Student: The target is a phosphotransferase from Desulfovibrionaceae, possibly a single domain of it: MSKDNMKKSRFVIDESLRGLIPYFVVHQFDELEIMEKSLKDGNLEEVSRLGHSLKGAAANFCLDPLSKLGVAIQDVSKLGMTDALGSLVAKYRDYLEELKKMQD

The starting minibinder, our first baseline, is: SLGYTLPELIEMLRPLFRRRSRQIIEEAIAKLGENPEETIRDAIDRLRDLAQLVRDILPVIIREHQ

Structure prediction before any mutation:
Amino acid sequence: MSKDNMKKSRFVIDESLRGLIPYFVVHQFDELEIMEKSLKDGNLEEVSRLGHSLKGAAANFCLDPLSKLGVAIQDVSKLGMTDALGSLVAKYRDYLEELKKMQD
Amino acid sequence: SLGYTLPELIEMLRPLFRRRSRQIIEEAIAKLGENPEETIRDAIDRLRDLAQLVRDILPVIIREHQ
Repeated sequence: MSKDNMKKSRFVIDESLRGLIPYFVVHQFDELEIMEKSLKDGNLEEVSRLGHSLKGAAANFCLDPLSKLGVAIQDVSKLGMTDALGSLVAKYRDYLEELKKMQD
Repeated sequence: SLGYTLPELIEMLRPLFRRRSRQIIEEAIAKLGENPEETIRDAIDRLRDLAQLVRDILPVIIREHQ
């Protein structure tokens, strides 16, 4: 009750971009899968590059929480903090699932 | 889905590009100060990122729309 009644997405969708959101989400899931593999392989340089790409792409879609997550992923990757990176990548998936649910 | 045709989806890239590029330039102008060359370089990089995003999403639109 209170959860559903109070539930607001962390994302505010720009009306002029709403029709593009499903395609943005598909694209980002593709990027997330590459990031997950890169993390498993220990390729933190690739994770950092993907974090930077996420920052820019999400900013261009006015999805500030997702853009901030991209910044965090990039920063943590550059510091070599592999343990913290796992939780951030899990948040990336959670955020995309949230955006996916906001489509019809 | 939202029931958009492919031309309608492609046309949405126009306001994405137009609005965001204006915003990037406006933010750069507002930040011009002690280091204008760096500010302009950053704006150019952001515009390049925007173009890349459009380039990356277009194939997805075509693939998923069908």

Where does it sit?

Tutor: On a mostly helical patch that includes target Leu20, Tyr23, His27, Asn60 and Phe61. All structures and binding effects here are computed, not measured.

Student: Binder Met12 touches target Gly19 and Leu20, binder Ile57 meets target Phe24, His27 and Phe61, and binder Ile61 meets target Tyr23. Does Met12Leu+Ile57Met+Ile61Lys undermine what the baseline does well?

Tutor: Yes, severely, in the prediction. No reliable pose emerges, so contacts cannot show which substitution is responsible.

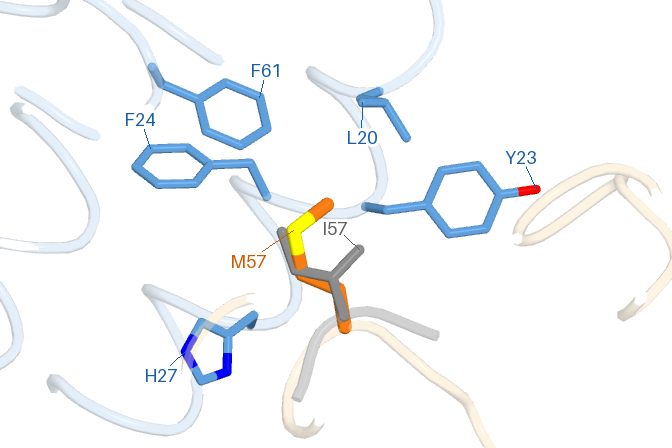
Ile57Met is shown by target Tyr23, Phe24, His27 and Phe61, with the old side chain gray, the new one orange and target residues blue. Dashes in these pictures mark polar contacts in a single prediction; the text counts only contacts that most of the models share.

Student: Binder Met12 and Leu13 share target Leu20, while binder Arg19 forms a salt bridge with target Asp14 and a hydrogen bond with Ser16. How would you classify Met12Ser+Leu13Met+Arg19Asn?

Tutor: As affinity-reducing in the model. Ser12 retains target Leu20, but Met13 and Asn19 only graze their partners. Thinner packing and the lost charge pair may both contribute.

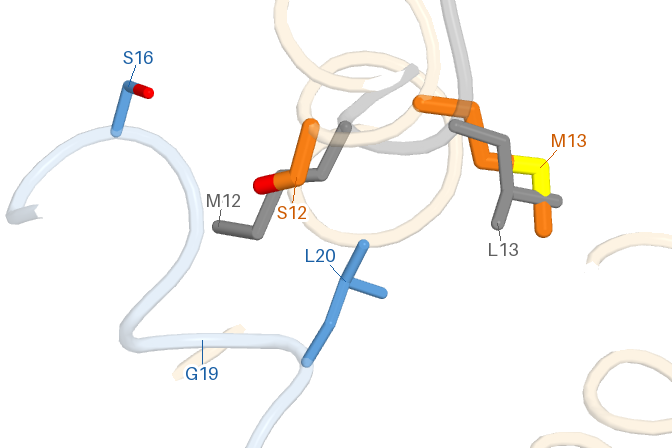
Met12Ser and Leu13Met appear beside target Ser16, Gly19 and Leu20.

Student: Binder Arg20 lies against target Asn60 and hydrogen-bonds to it. Does Arg20Tyr weaken binding?

Tutor: Yes, predicted binding falls sharply. Tyrosine touches target Leu17, Asn60 and Cys62, but that apparently cannot replace arginine's hydrogen bond.

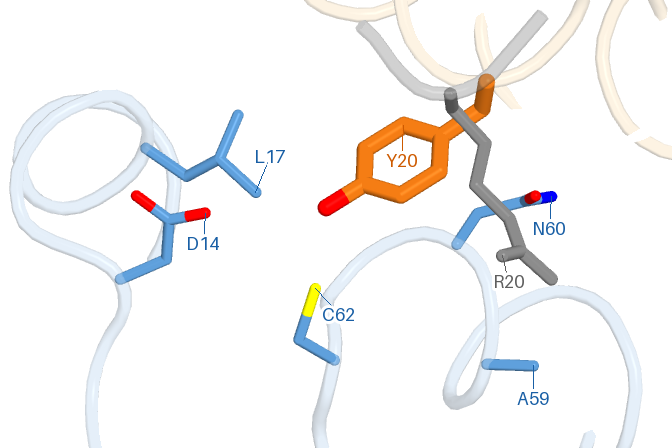
Arg20Tyr appears beside target Leu17, Asn60 and Cys62.

Student: Binder Ser1 has no stable partner, Met12 covers target Gly19 and Leu20, and binder Glu64 meets target Tyr23 and Val26. Does Ser1Asn+Met12Arg+Glu64Lys undermine the baseline?

Tutor: Yes, the predicted loss is large. Arg12 keeps only target Leu20, Lys64 keeps only target Tyr23, and binder Ile57 leaves target Phe24. No single substitution can be blamed.

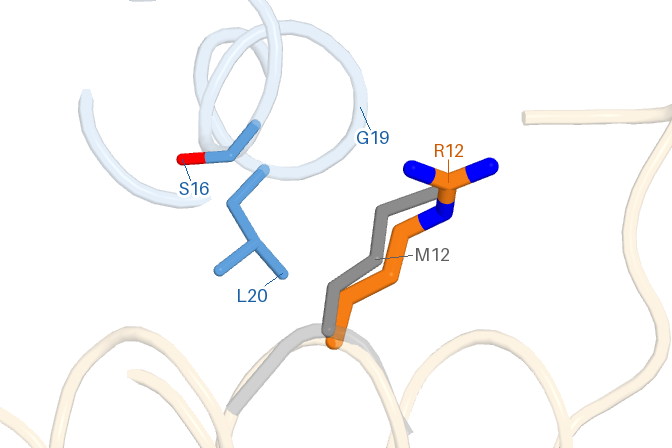
Met12Arg appears beside target Ser16, Gly19 and Leu20.

Student: Binder Leu9 and Glu64 touch target Tyr23, and binder Leu53 rests on target Ala57, Asn60 and Phe61. How does Leu9Pro+Leu53Asp+Glu64Arg classify?

Tutor: As reducing predicted affinity. Asp53 hydrogen-bonds to target Asn60 but leaves Phe61, and binder Arg63 loses its salt bridge to target Asp30. A charge on a nonpolar patch and a proline in a helix are both plausible costs.

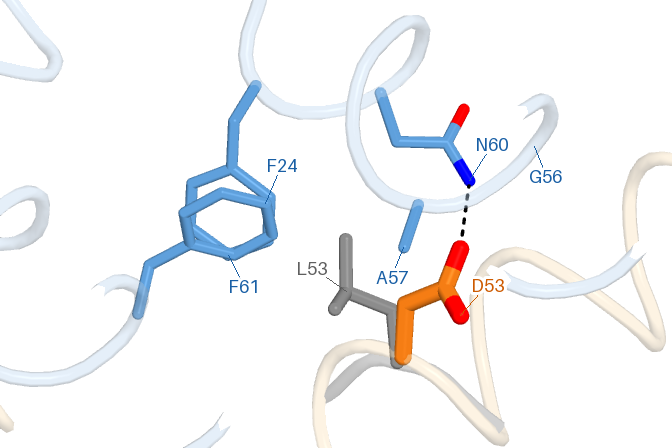
Leu53Asp appears beside target Ala57, Asn60 and Phe61.

Student: Back to binder Ile57, against target Phe24, His27 and Phe61. Does Ile57Leu weaken binding?

Tutor: No, it strengthens predicted binding, and this design becomes the baseline. Leucine rests on target Phe61, and binder Asp49 gains contact with target Gly56. Branching farther from the backbone may let the helix settle better, although the residue itself has fewer partners.

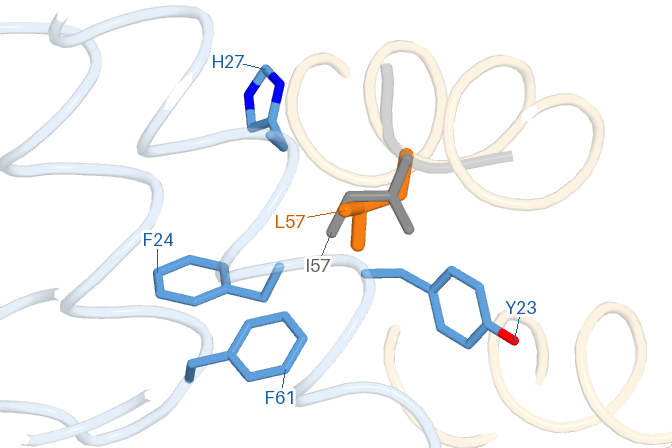
Ile57Leu appears beside target Phe24, His27 and Phe61.

Student: Binder Leu2, in a loop, has no lasting target contact. Does Leu2Phe undermine the new baseline?

Tutor: No, it is predicted to keep pace. Phenylalanine finds no lasting contact either, and the baseline stays.

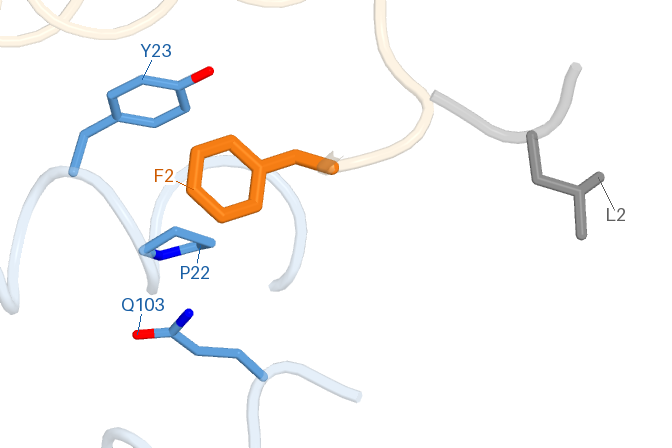
Leu2Phe is shown near target Pro22 and Tyr23, with the old binder laid onto the new pose.

Student: Binder Asp49 hydrogen-bonds to target His52 and touches Gly56. Is Asp49Glu affinity-enhancing, affinity-reducing or neutral?

Tutor: Neutral in the model, so Asp49 stays. Glutamate loses target Gly56 but preserves the hydrogen bond, which may be enough.

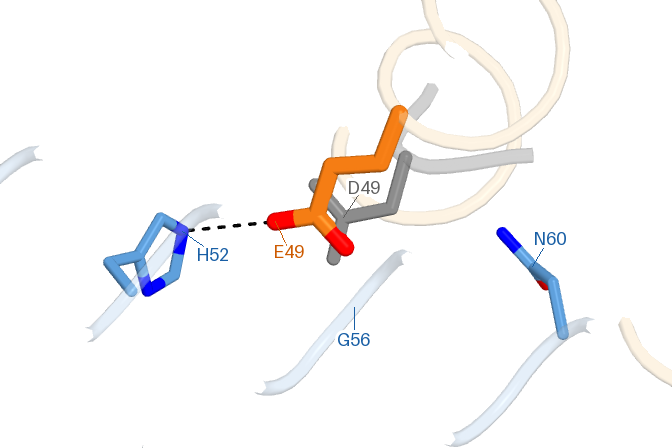
Asp49Glu appears beside target His52 and Gly56.

Student: Does Met12Leu alone, over target Gly19 and Leu20, weaken binding?

Tutor: No, predicted binding looks unaffected, probably because leucine covers the same residues with similar nonpolar bulk. The baseline keeps Met12.

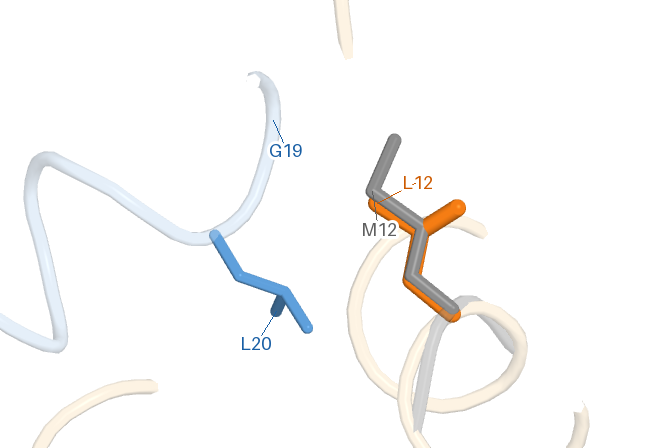
Met12Leu appears beside target Gly19 and Leu20.

Student: Binder Leu57 meets target Phe61. Binder Val60 and Glu64 share target Tyr23 and Val26, with Val60 also on target His27. Does Leu57Ile+Val60Glu+Glu64Arg undermine that?

Tutor: Yes, heavily, by prediction. Ile57 shifts to target Tyr23 and His27, Glu60 loses target His27, and Arg64 loses target Val26. The salt bridge to target Asp30 also goes, so the damage may be shared.

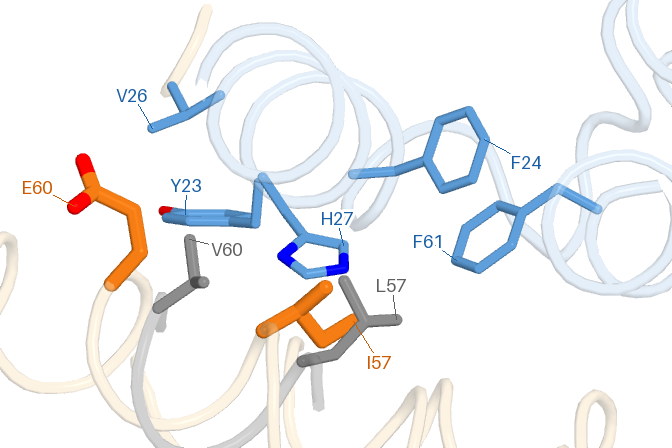
Leu57Ile and Val60Glu appear beside target Tyr23, Val26, His27 and Phe61.

Student: Binder Leu9, Leu13 and Arg20 meet target Tyr23, Leu20 and Asn60, respectively. How would you classify Leu9Met+Leu13Glu+Arg20Val?

Tutor: As strongly affinity-reducing in the model, with no dependable pose. Burying a charge and removing a hydrogen-bond donor are possible causes.

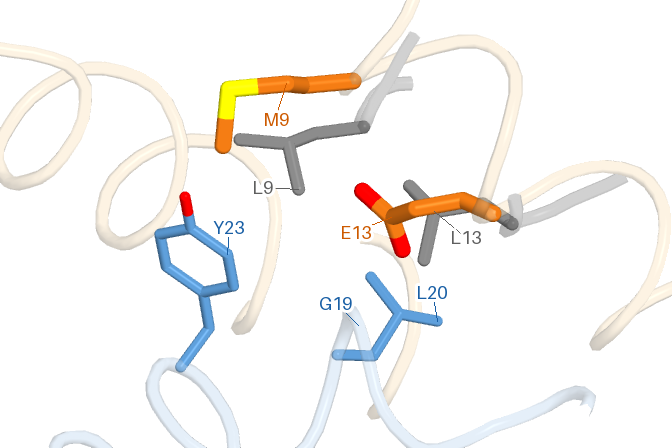
Leu9Met and Leu13Glu appear beside target Leu20 and Tyr23.

Student: With binder Leu57 on target Phe61, does Leu57His weaken binding?

Tutor: Yes, greatly, in the prediction. Histidine touches target Phe24, His27 and Phe61, while binder Asp49 leaves target Gly56. A polar ring probably suits this largely nonpolar spot poorly, despite reaching more neighbors.

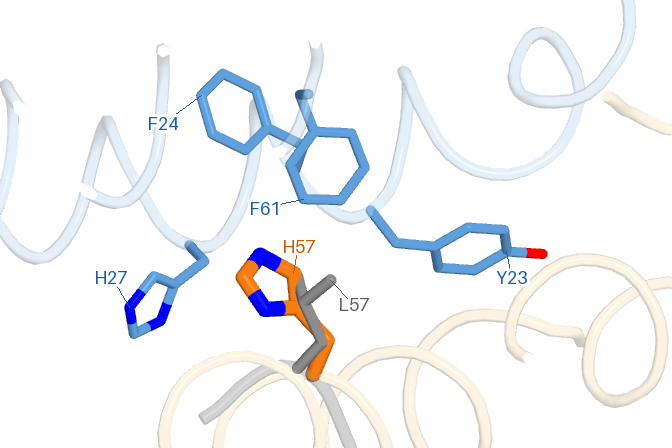
Leu57His appears beside target Phe24, His27 and Phe61.

Student: Binder Leu9 leans on target Tyr23. Does Leu9Ser undermine the baseline?

Tutor: No, it is predicted to build on it, and is carried forward with Leu57. Serine keeps the contact and adds a hydrogen bond to target Tyr23, which binder Leu57 and His65 now touch too. The smaller side chain may let them close around the ring.

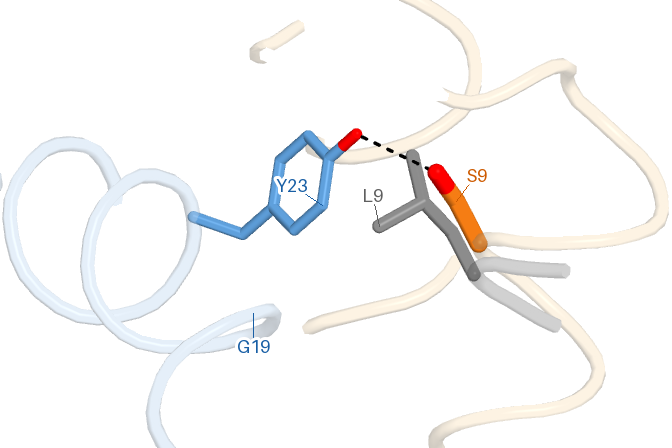
Leu9Ser appears beside target Gly19 and Tyr23.

Student: Binder Gln23 has no regular partner on the target. Which class fits Gln23Glu?

Tutor: Neutral, by prediction, and it is not kept. Glutamate also stays clear of the target, which likely explains why.

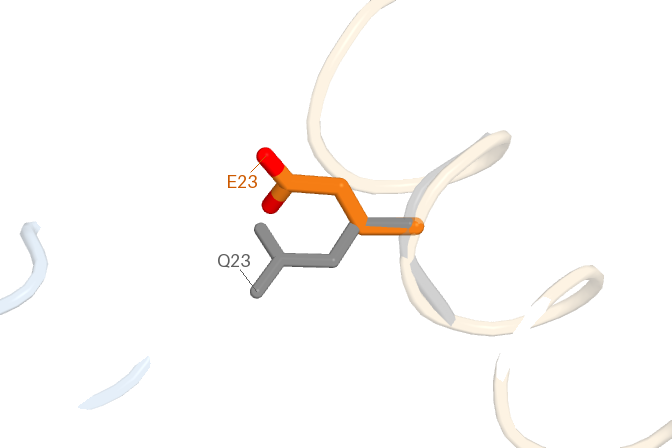
Gln23Glu is shown with no target residue close enough to draw.

Student: Binder Leu57 now touches target Tyr23, His27 and Phe61. Does Leu57Val weaken binding?

Tutor: Yes, computed binding is far weaker. Valine only brushes target Tyr23 and seems too short to fill the space, even though binder Leu53 gains target Phe24.

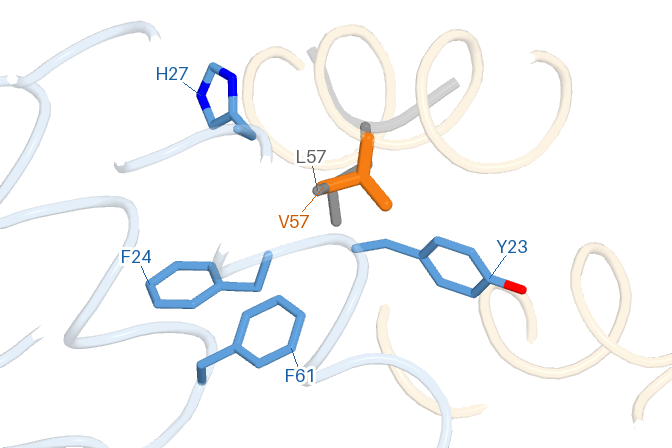
Leu57Val appears beside target Tyr23, His27 and Phe61.

Student: Binder Leu16 lies against target Leu17 and Leu20. Does Leu16Lys undermine the baseline?

Tutor: Yes, by a wide predicted margin. Lysine reaches the same leucines, but probably pays for bringing a charge among them. Binder Leu53 also loses target Asn60.

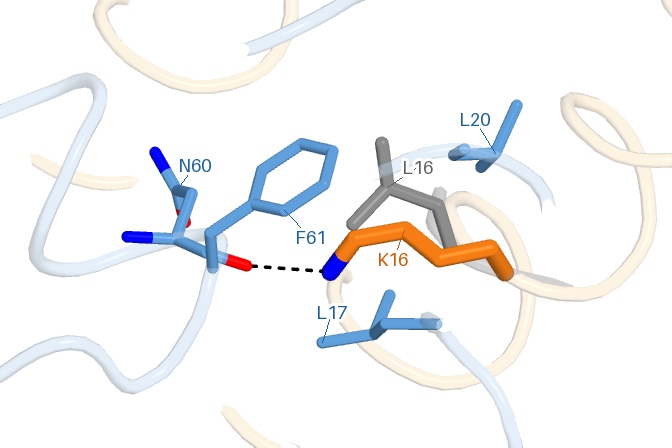
Leu16Lys appears beside target Leu17 and Leu20.

Student: Binder Leu13 rests on target Leu20. How does Leu13Lys classify?

Tutor: As sharply reducing predicted affinity. There is no trustworthy pose to inspect, but like the design containing Leu13Glu, it suggests this position tolerates charge badly.

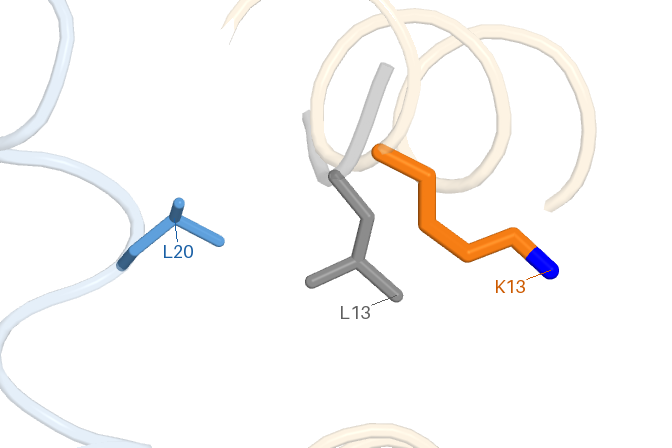
Leu13Lys appears beside target Leu20.

Student: Binder Leu53 meets target Ala57, Asn60 and Phe61, binder Val60 meets target Tyr23, Val26 and His27, and binder His65 shares that tyrosine. Does Leu53Val+Val60Leu+His65Val weaken binding?

Tutor: Yes, it does in the model. Leu60 keeps those partners, but Val53 loses target Asn60 and Val65 disengages. Binder Ser9 also lets go of target Tyr23. Together these losses may outweigh gains such as a hydrogen bond from binder Asp56 to target His27.

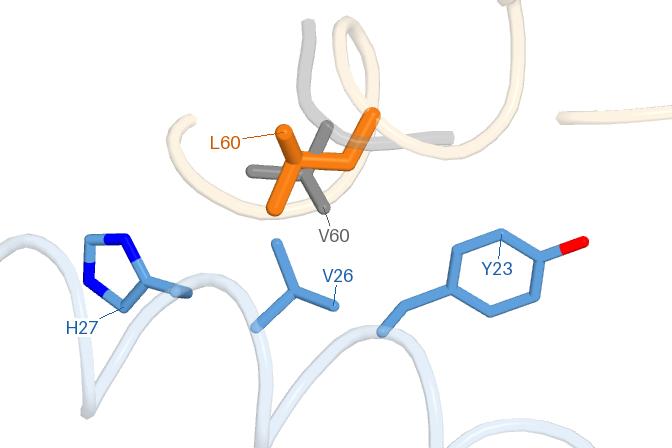
Val60Leu appears beside target Tyr23, Val26 and His27.

Student: Binder Leu2 now touches target Pro22, binder Leu16 meets target Leu17 and Leu20, and binder Glu34 has no stable partner. Does Leu2Phe+Leu16Phe+Glu34Asp undermine the baseline?

Tutor: No, it improves on it in the prediction, and all three substitutions are kept. Phe2 spans target Pro22, Tyr23 and Val26, Phe16 adds target Asn60 and Phe61 to the leucines, and Asp34 stays unengaged. Binder Leu53 trades target Asn60 for Phe24. Broader aromatic packing may explain the gain, but no substitution earns sole credit, and Leu2Phe alone is neutral on an earlier baseline.

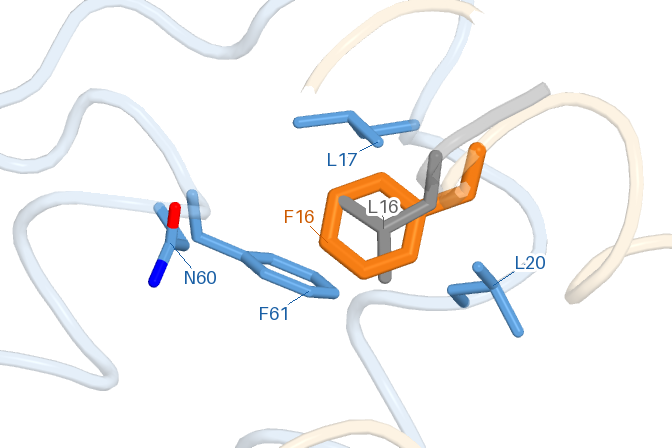
Leu16Phe appears beside target Leu17, Leu20, Asn60 and Phe61.

Student: Which design is best overall?

Tutor: The one carrying Leu2Phe+Leu9Ser+Leu16Phe+Glu34Asp+Ile57Leu, which has a confidently modelled interface and is predicted to be far better than the start: SFGYTLPESIEMLRPFFRRRSRQIIEEAIAKLGDNPEETIRDAIDRLRDLAQLVRDLLPVIIREHQ

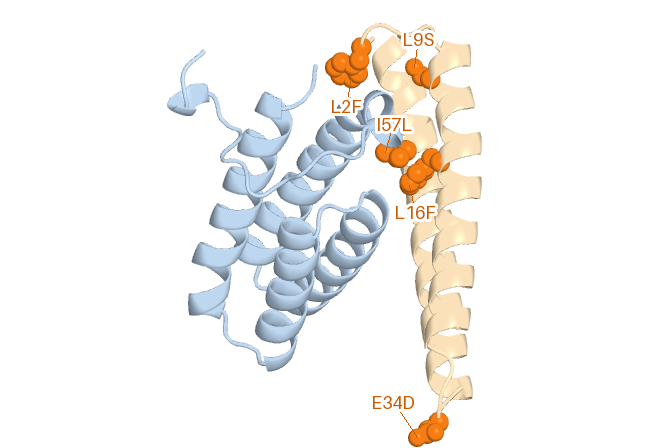
The final complex shows the target in pale blue, the binder in pale orange and side chains changed from the start as orange spheres.

Student: So what does this target want from a binder?

Tutor: The predictions favor a nonpolar core, with binder Leu13 and Phe16 over target Leu20, binder Leu53 and Leu57 against target Phe61, and binder Val60 and Phe2 beside target Tyr23 and Val26. Shape matters at binder position 57, where leucine beats isoleucine and far outdoes valine or histidine, whereas position 12 accepts methionine or leucine.

Around that core, they favor hydrogen bonds from a small Ser9 to target Tyr23 and a long Arg20 to target Asn60. Binder Arg63 pairs with target Asp30, though its contribution is never isolated. They argue against charges at binder positions 13 and 16, tyrosine at 20 and, less certainly because other substitutions accompany them, acidic side chains at 53 and 60.